The target is the toxin component of a toxin-antitoxin system from Ruminococcus albus: MDTLNFEWDEHKNEINKKKHGLSFETATEVFYDELAILFDDPDHSDDEERFLIIGTLKSSKICIVSHCYRDNDNVIRLISARMATKSEIRYYQEGV

The starting binder is an antibody Fv: VH: QVQLQESGPGLVAPSQSLSITCTVSGFSLSFYGVNWVRQPPGKGLEWLGMITLFGTTYYNSALKSRLSISKDNSKSQVFLKMNSLHTDDTARYYCARSEPFGFDYWGQGTTVTVSS VL: DIVLTQSPASLSASVGETVTITCRASGNIDNDLAWYQQKQGKSPQLLVYYASNLYDGVPSRFSGSGSGTQYSLKINSLQPDDFGSYYCQHYGDPPTFGGGTKLEIK

Predicted complex (target, then binder):
Amino acid sequence: MDTLNFEWDEHKNEINKKKHGLSFETATEVFYDELAILFDDPDHSDDEERFLIIGTLKSSKICIVSHCYRDNDNVIRLISARMATKSEIRYYQEGV
Amino acid sequence: QVQLQESGPGLVAPSQSLSITCTVSGFSLSFYGVNWVRQPPGKGLEWLGMITLFGTTYYNSALKSRLSISKDNSKSQVFLKMNSLHTDDTARYYCARSEPFGFDYWGQGTTVTVSS
Amino acid sequence: DIVLTQSPASLSASVGETVTITCRASGNIDNDLAWYQQKQGKSPQLLVYYASNLYDGVPSRFSGSGSGTQYSLKINSLQPDDFGSYYCQHYGDPPTFGGGTKLEIK
């Protein structure tokens, strides 16, 4: 059983909780969704490649997480997270 | 900081096509979808369609045959095209950002008049 | 598609009065309802989401309530800045809007 390693800026986590009602601690759960869909985010990747993942939380709700990789891809750094809209949920459901 | 701004032609002849550009700032089109909504003079709001962060589009079924929505993430722009215009298409056209709970930011809107 | 019926279509009231606007859905929408305010000549602004949550910066004299198919927006102690049009929205797939309620100064 592999355990993923996560990091984030705690100040950004506080902003994300206030703005989106979702903590980065909870958002890490989508990375264990075997059916999650991963996307490149080239428009935000000036000096560091960014990615988006859409997947399920343990609550069965679906969220989107912006992230990048650190430490030779051994650590996932969370940048932003929010719940999926209904059209994004449809996209996820149709893609599985 | 979050802003959306529509830019359109103002006056368009019937049977022609309408093109409106929504330019966004303060957020990324790679992380948020955008909706198009119109409002005829003195009337209510009508949802036209949307484009998701993934580029998937959805349309109002009554208008789908005439609508096309696309975007260019690198330019922070969303495009609305409507073909075969009628005078009934005279309205103020808005773009608005999607959140899971509603449309939290709207542009000022741009007025399009379809007249001979 | 969910059809939303707003009532009244128009309403006259004085500063300091309390008013209630209703929105009836054609089917159960499980509180997936938003309210918008549109002042004359301006774009809509989000007031309430998930039926009862005030959007950031909205004065507490606004309140949303309801469940199932029946929803209301209440405005206590009307201020001059509150006059305009109000729309309910089912944020569904597709999103649909109510027909609007015009709130005018008496």

The site combines a strand surface (Phe39, Leu52, Ile54, Ile64, Arg82), loops around Asp41 and Thr85, and a helix bearing Lys86, Ser87, Glu88, Arg90 and Tyr91. Numbering is sequential along each chain. Binder residues carry VH or VL, and unprefixed residues belong to the target.

All structures and binding changes here are computed, and none is confirmed by measurement. Each step mutates the template, the best design so far.

## Step 1: VH Leu53

Relative to the template, arginine in place of VH Leu53 is predicted to weaken the association greatly. This CDR-H2 leucine rests against Ile64 and Glu88, whereas the variant cannot be placed reliably on the target. A long, charged side chain probably fits poorly beside the nonpolar Ile64, even with a glutamate nearby. Leucine stays.

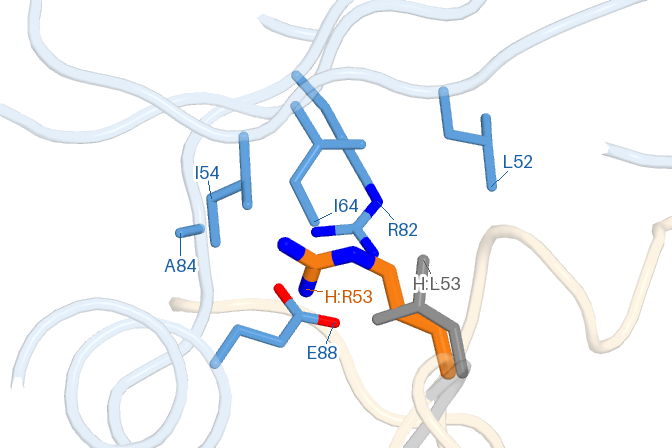
Arginine in place of VH Leu53, overlaid on the earlier pose near Ile64 and Glu88, with the old side chain gray, the new one orange and target residues blue. Dashes in these pictures mark polar contacts in a single prediction; the text counts only contacts that most of the models share.

## Step 2: VH Tyr32

With phenylalanine in place of VH Tyr32, the predicted binding outlook is neutral. The CDR-H1 tyrosine lies against Arg82, which phenylalanine only grazes. Neither the hydroxyl nor that close contact seems to matter much, and the template is unchanged.

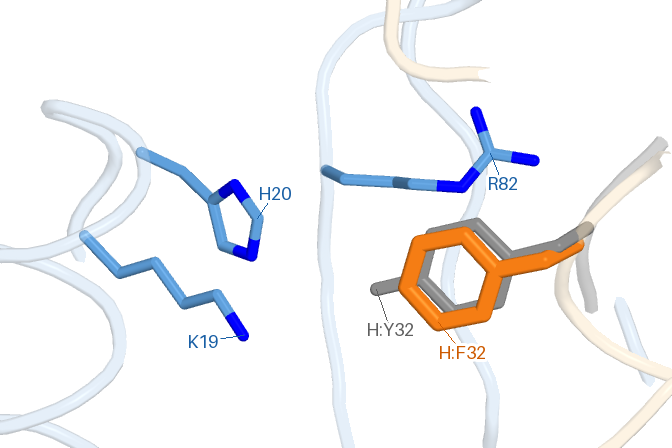
Phenylalanine in place of VH Tyr32, with Lys19, His20 and Arg82.

## Step 3: VH Phe31, VH Ser98 and VL Asp93

Introduced together, leucine in place of VH Phe31, aspartate in place of VH Ser98 and glutamine in place of VL Asp93 tighten predicted binding.

In CDR-H1, VH Leu31 keeps the Leu52 contact and the backbone hydrogen bond to Arg82 but gives up the ring's broader reach across the strands. In CDR-H3, where serine hardly reached Thr85, VH Asp98 hydrogen-bonds to Thr85 and Ser87. A carboxylate is a good acceptor for such hydroxyl-bearing residues at the start of a helix. In CDR-L3, VL Gln93 trades a salt bridge with Arg90 for contacts along Lys86, Ser87 and Arg90.

Nearby, VH Met50 and VL Tyr91 also engage the helix, while VH Tyr32 leaves Arg82. This step cannot divide the credit among the mutations, and all three enter the template.

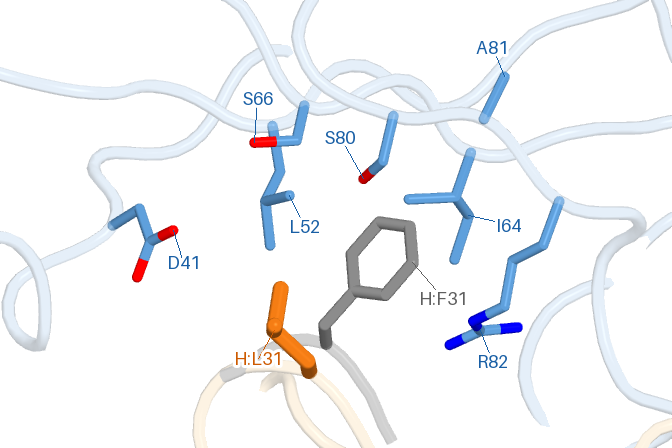
Leucine in place of VH Phe31, with Leu52, Ile64 and Arg82.

## Step 4: VH Leu53

Valine in place of VH Leu53 is computed to be equivalent to the template. Leucine here touches Glu88, while valine touches Leu52 and neighboring VH Phe54 picks up Ile64. The position appears to accept a smaller nonpolar side chain as contacts redistribute. Leucine is retained.

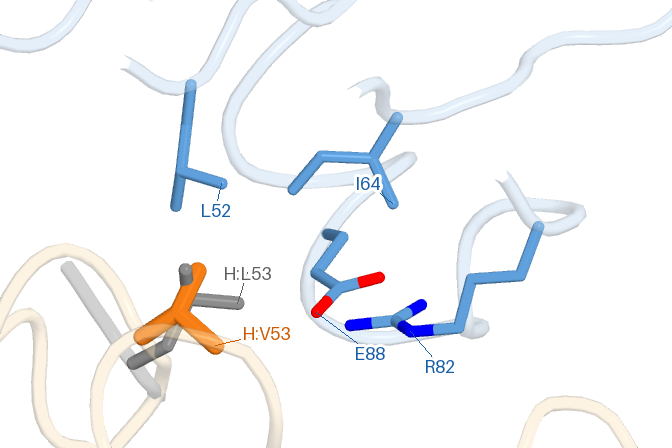
Valine in place of VH Leu53, with Leu52, Ile64 and Glu88.

## Step 5: VH Asp98

Leucine in place of VH Asp98 sharply weakens the predicted association. No dependable bound arrangement emerges. Leucine cannot reproduce the aspartate's hydrogen bonds to Thr85 and Ser87, and it probably leaves these polar groups facing hydrocarbon. Aspartate stays.

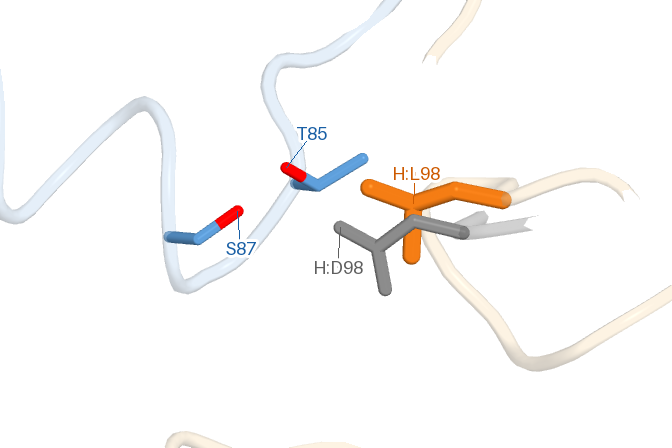
Leucine in place of VH Asp98, with Thr85 and Ser87.

## Step 6: VH Ser30, VH Asp98 and VL Tyr91

For arginine in place of VH Ser30, threonine in place of VH Asp98 and lysine in place of VL Tyr91, the computed outlook is strongly negative. In the template, VH Ser30 hydrogen-bonds to Asp41 and Asp43, VH Asp98 holds Thr85 and Ser87, and VL Tyr91 leans on Lys86. The variant's position on the target is uncertain. Lysine beside Lys86 could be repulsive, and threonine may not match the carboxylate's bonding, but no single mutation can be blamed. None is kept.

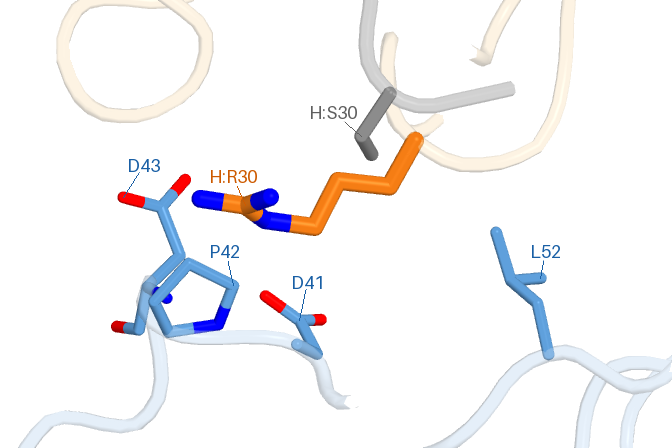
Arginine in place of VH Ser30, with Asp41, Pro42 and Asp43.

## Step 7: VH Ser28

Built into the template, aspartate in place of VH Ser28 preserves predicted binding. The CDR-H1 serine hydrogen-bonds to Asp43, and aspartate bonds to His44 instead. Exchanging one polar partner for another on this loop seems an even trade, so serine remains.

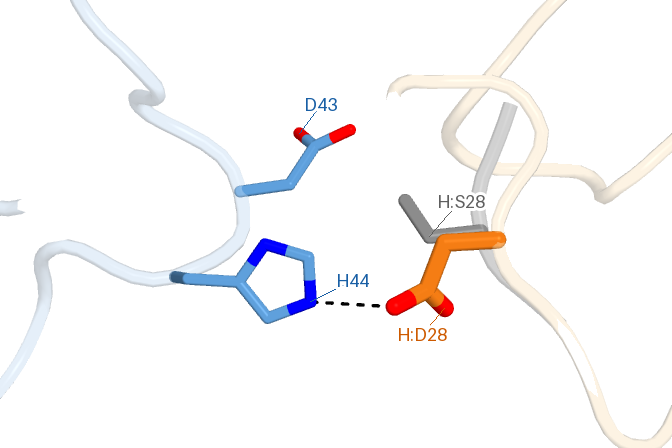
Aspartate in place of VH Ser28, with Asp43 and His44.

## Step 8: VH Phe54

Leucine in place of VH Phe54 is modelled as weaker than the template. The CDR-H2 ring nestles among Phe39, Ile54, Glu88 and Tyr91, and leucine keeps only the aromatic partners. Although VH Leu53 regains Ile64, the smaller side chain probably underfills this largely hydrophobic patch. Phenylalanine stays.

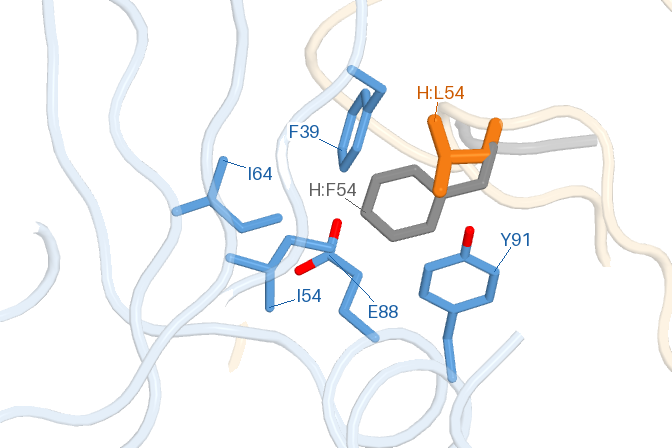
Leucine in place of VH Phe54, with Phe39, Ile54, Glu88 and Tyr91.

## Step 9: VL Tyr55

Alanine in place of VL Tyr55 is predicted to strengthen the association. Neither residue at this CDR-L2 position makes lasting contact with the target. Elsewhere, VH Ser30 and VH Leu31 reach His44, VH Leu53 meets Ile64, and VH Ser28 loses its bond to Asp43. The effect may be indirect, as the contacts give no clear cause. Alanine joins the template.

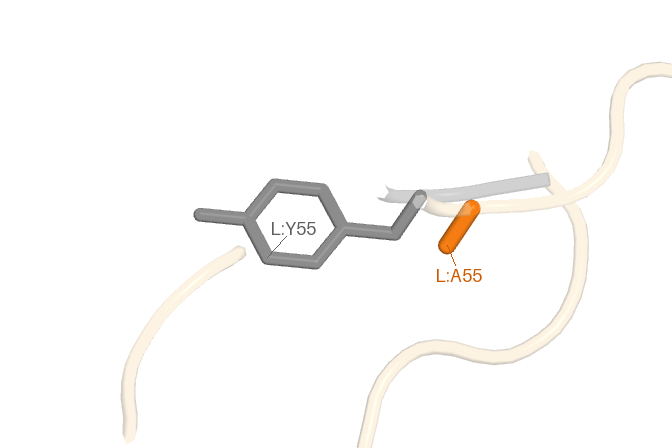
Alanine in place of VL Tyr55, with no target residue close enough to draw.

## Step 10: VH Tyr58

With tryptophan in place of VH Tyr58, the predicted outlook is negative. The CDR-H2 tyrosine lies along Arg90 and hydrogen-bonds to the backbone of the target's Tyr91. Tryptophan keeps the Arg90 contact without that bond, while VL Gln93 loses its hydrogen bond to Arg90 and VL Asp32 fits less closely against Lys86. The bulkier ring may unsettle the fit along the helix. Tyrosine stays.

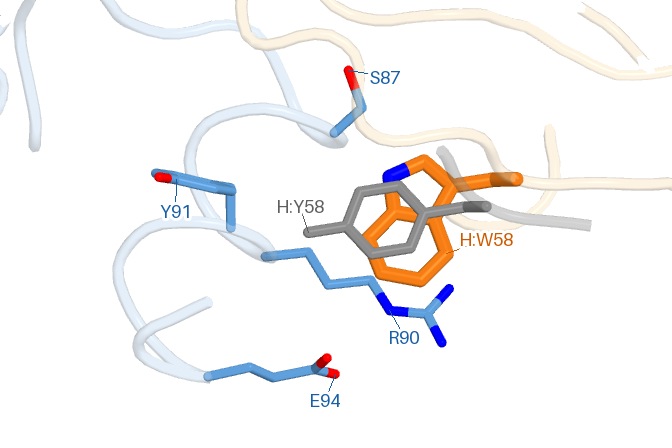
Tryptophan in place of VH Tyr58, with Ser87, Arg90 and Tyr91.

## Step 11: VH Phe54

Tyrosine in place of VH Phe54 loosens predicted binding severely. Phenylalanine sits among Phe39, Ile54 and Tyr91, but the variant finds no convincing binding mode. The only addition is a hydroxyl, which suggests the patch lacks either room or a hydrogen-bond partner for it. The mutation is dropped.

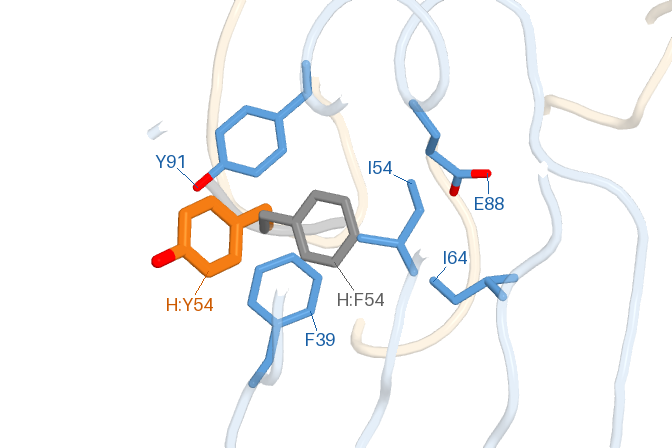
Tyrosine in place of VH Phe54, with Phe39, Ile54 and Tyr91.

## Step 12: VL Gln93

Aspartate in place of VL Gln93, a return to the starting residue, is computed to be far weaker than the template. Glutamine touches Ser87 and hydrogen-bonds to Arg90. Aspartate restores the Arg90 salt bridge but loses Ser87, and VH Thr56 parts from the target's Tyr91 as CDR-H1 contacts shift. The contacts hardly explain so large a drop, though the cost of partly burying a charge may contribute. A salt bridge does not guarantee a gain, and glutamine stays.

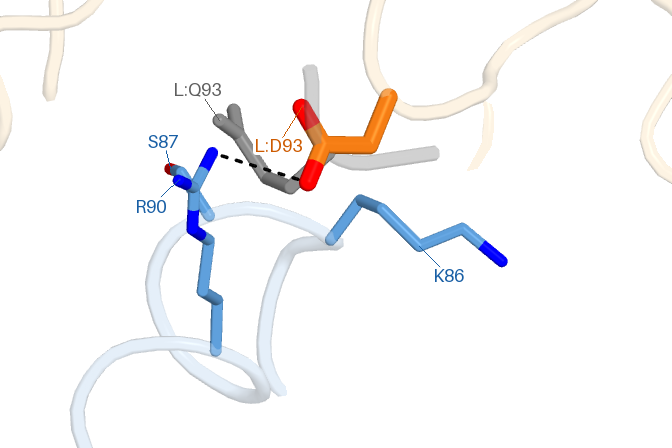
Aspartate in place of VL Gln93, with Lys86, Ser87 and Arg90.

## Step 13: VH Phe54

Relative to the current template, leucine in place of VH Phe54 weakens the predicted association. As in step 8, it reaches Phe39 and Tyr91 but misses Ile54. Neighboring contacts with His44 and Tyr91 also disappear. The same result in two backgrounds supports a need for the full ring, which is retained.

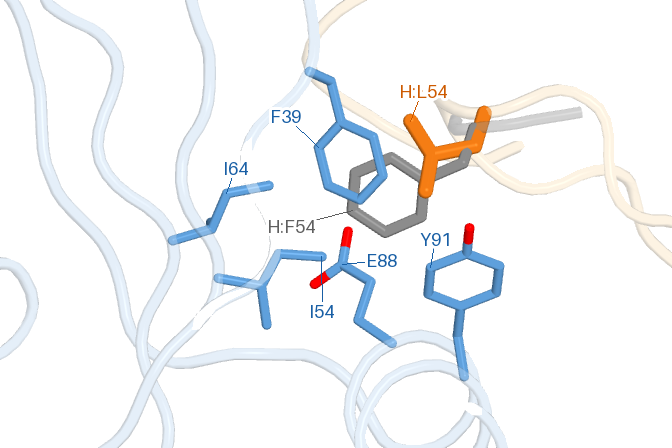
Leucine in place of VH Phe54, with Phe39, Ile54, Ile64 and Tyr91.

## Step 14: VH Tyr58

For valine in place of VH Tyr58, the modelled outlook is negative. Valine makes no persistent target contact, forfeiting both Arg90 and the bond to the Tyr91 backbone. A new hydrogen bond from VL Gln93 to the Lys86 backbone does not compensate. With larger and smaller replacements both faring worse, tyrosine's reach and hydroxyl seem well matched to the helix, and it stays.

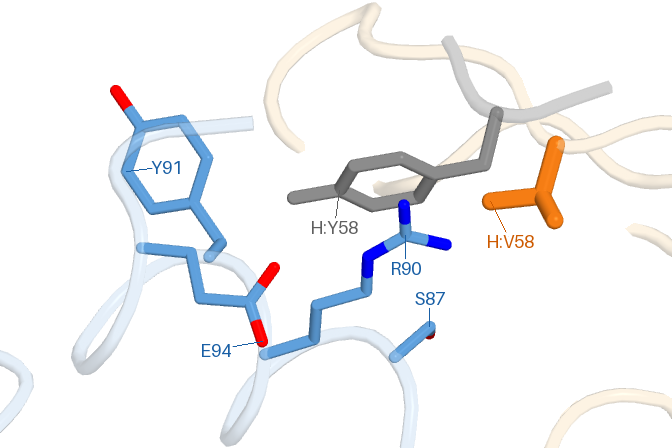
Valine in place of VH Tyr58, with Ser87, Arg90 and Tyr91.

## Step 15: VH Asp104

Engineered into the template, leucine in place of VH Asp104 tightens predicted binding. Neither side chain at this CDR-H3 position steadily touches the target. VH Leu31 loses His44 and VH Asp98 comes close to the like-charged Glu88, neither of which explains a gain. Removing a charge might alter how the loop sits. Leucine is carried forward.

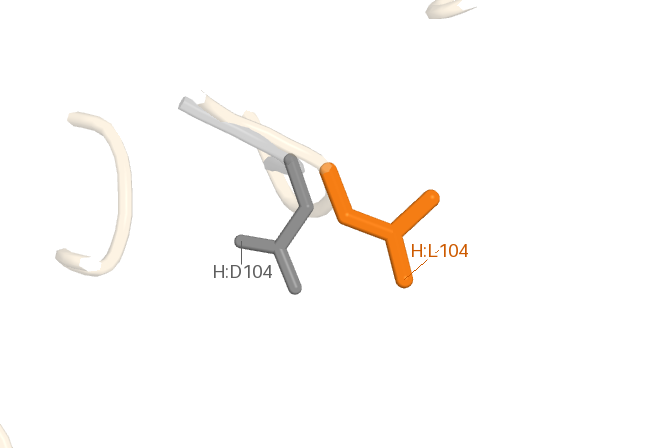
Leucine in place of VH Asp104, with no target residue near enough to show.

## Step 16: VL Gln93

Alanine in place of VL Gln93 is predicted to be equivalent to the template. It still touches Arg90 but loses the hydrogen bond and the contacts with Lys86 and Ser87. Those interactions thus seem dispensable, so the penalty in step 12 more likely reflects aspartate's charge than glutamine's absence. The template is unchanged.

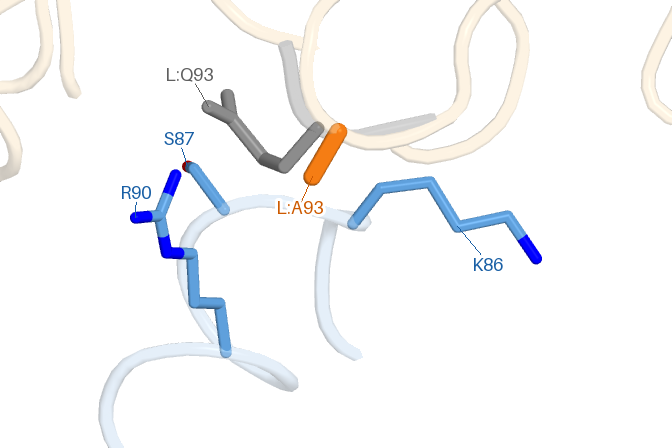
Alanine in place of VL Gln93, with Lys86, Ser87 and Arg90.

## What the target wants

The best design is the template from step 15: VH: QVQLQESGPGLVAPSQSLSITCTVSGFSLSLYGVNWVRQPPGKGLEWLGMITLFGTTYYNSALKSRLSISKDNSKSQVFLKMNSLHTDDTARYYCARDEPFGFLYWGQGTTVTVSS VL: DIVLTQSPASLSASVGETVTITCRASGNIDNDLAWYQQKQGKSPQLLVYYASNLADGVPSRFSGSGSGTQYSLKINSLQPDDFGSYYCQHYGQPPTFGGGTKLEIK

It carries VH Leu31, VH Asp98, VH Leu104, VL Ala55 and VL Gln93. Its predicted binding is far better than that of the starting design, with moderate confidence in the modelled interface.

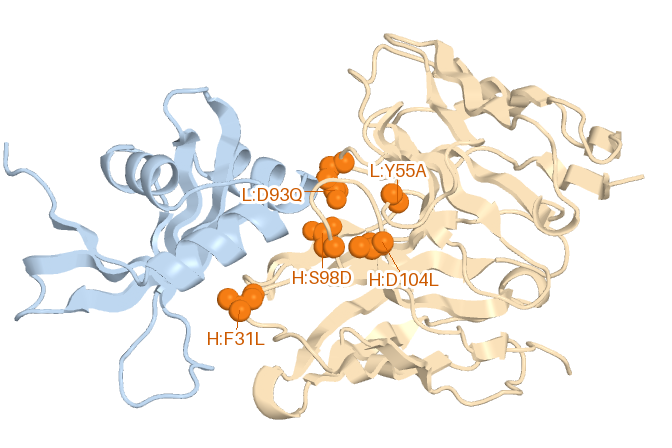
The final complex, with the target pale blue, the binder pale orange and side chains that differ from the start as orange spheres.

On the hydrophobic patch around Phe39, Ile64 and Tyr91, the predictions favor phenylalanine at VH 54 beside leucine or valine at VH 53. Along the helix, they favor aspartate at VH 98 for Thr85 and Ser87, tyrosine at VH 58 against Arg90, and an uncharged glutamine or alanine at VL 93. Supporting contacts, not tested individually, include the VH Leu31 backbone with Arg82, VH Pro100 with Met83 through Thr85, and the VL Asp32 salt bridge with Lys86. Away from the interface, VL Ala55 and VH Leu104 are favored for reasons that remain unclear.

The predictions argue against arginine at VH 53, leucine or tyrosine at VH 54, tryptophan or valine at VH 58, leucine at VH 98, and aspartate at VL 93, however inviting its salt bridge looks.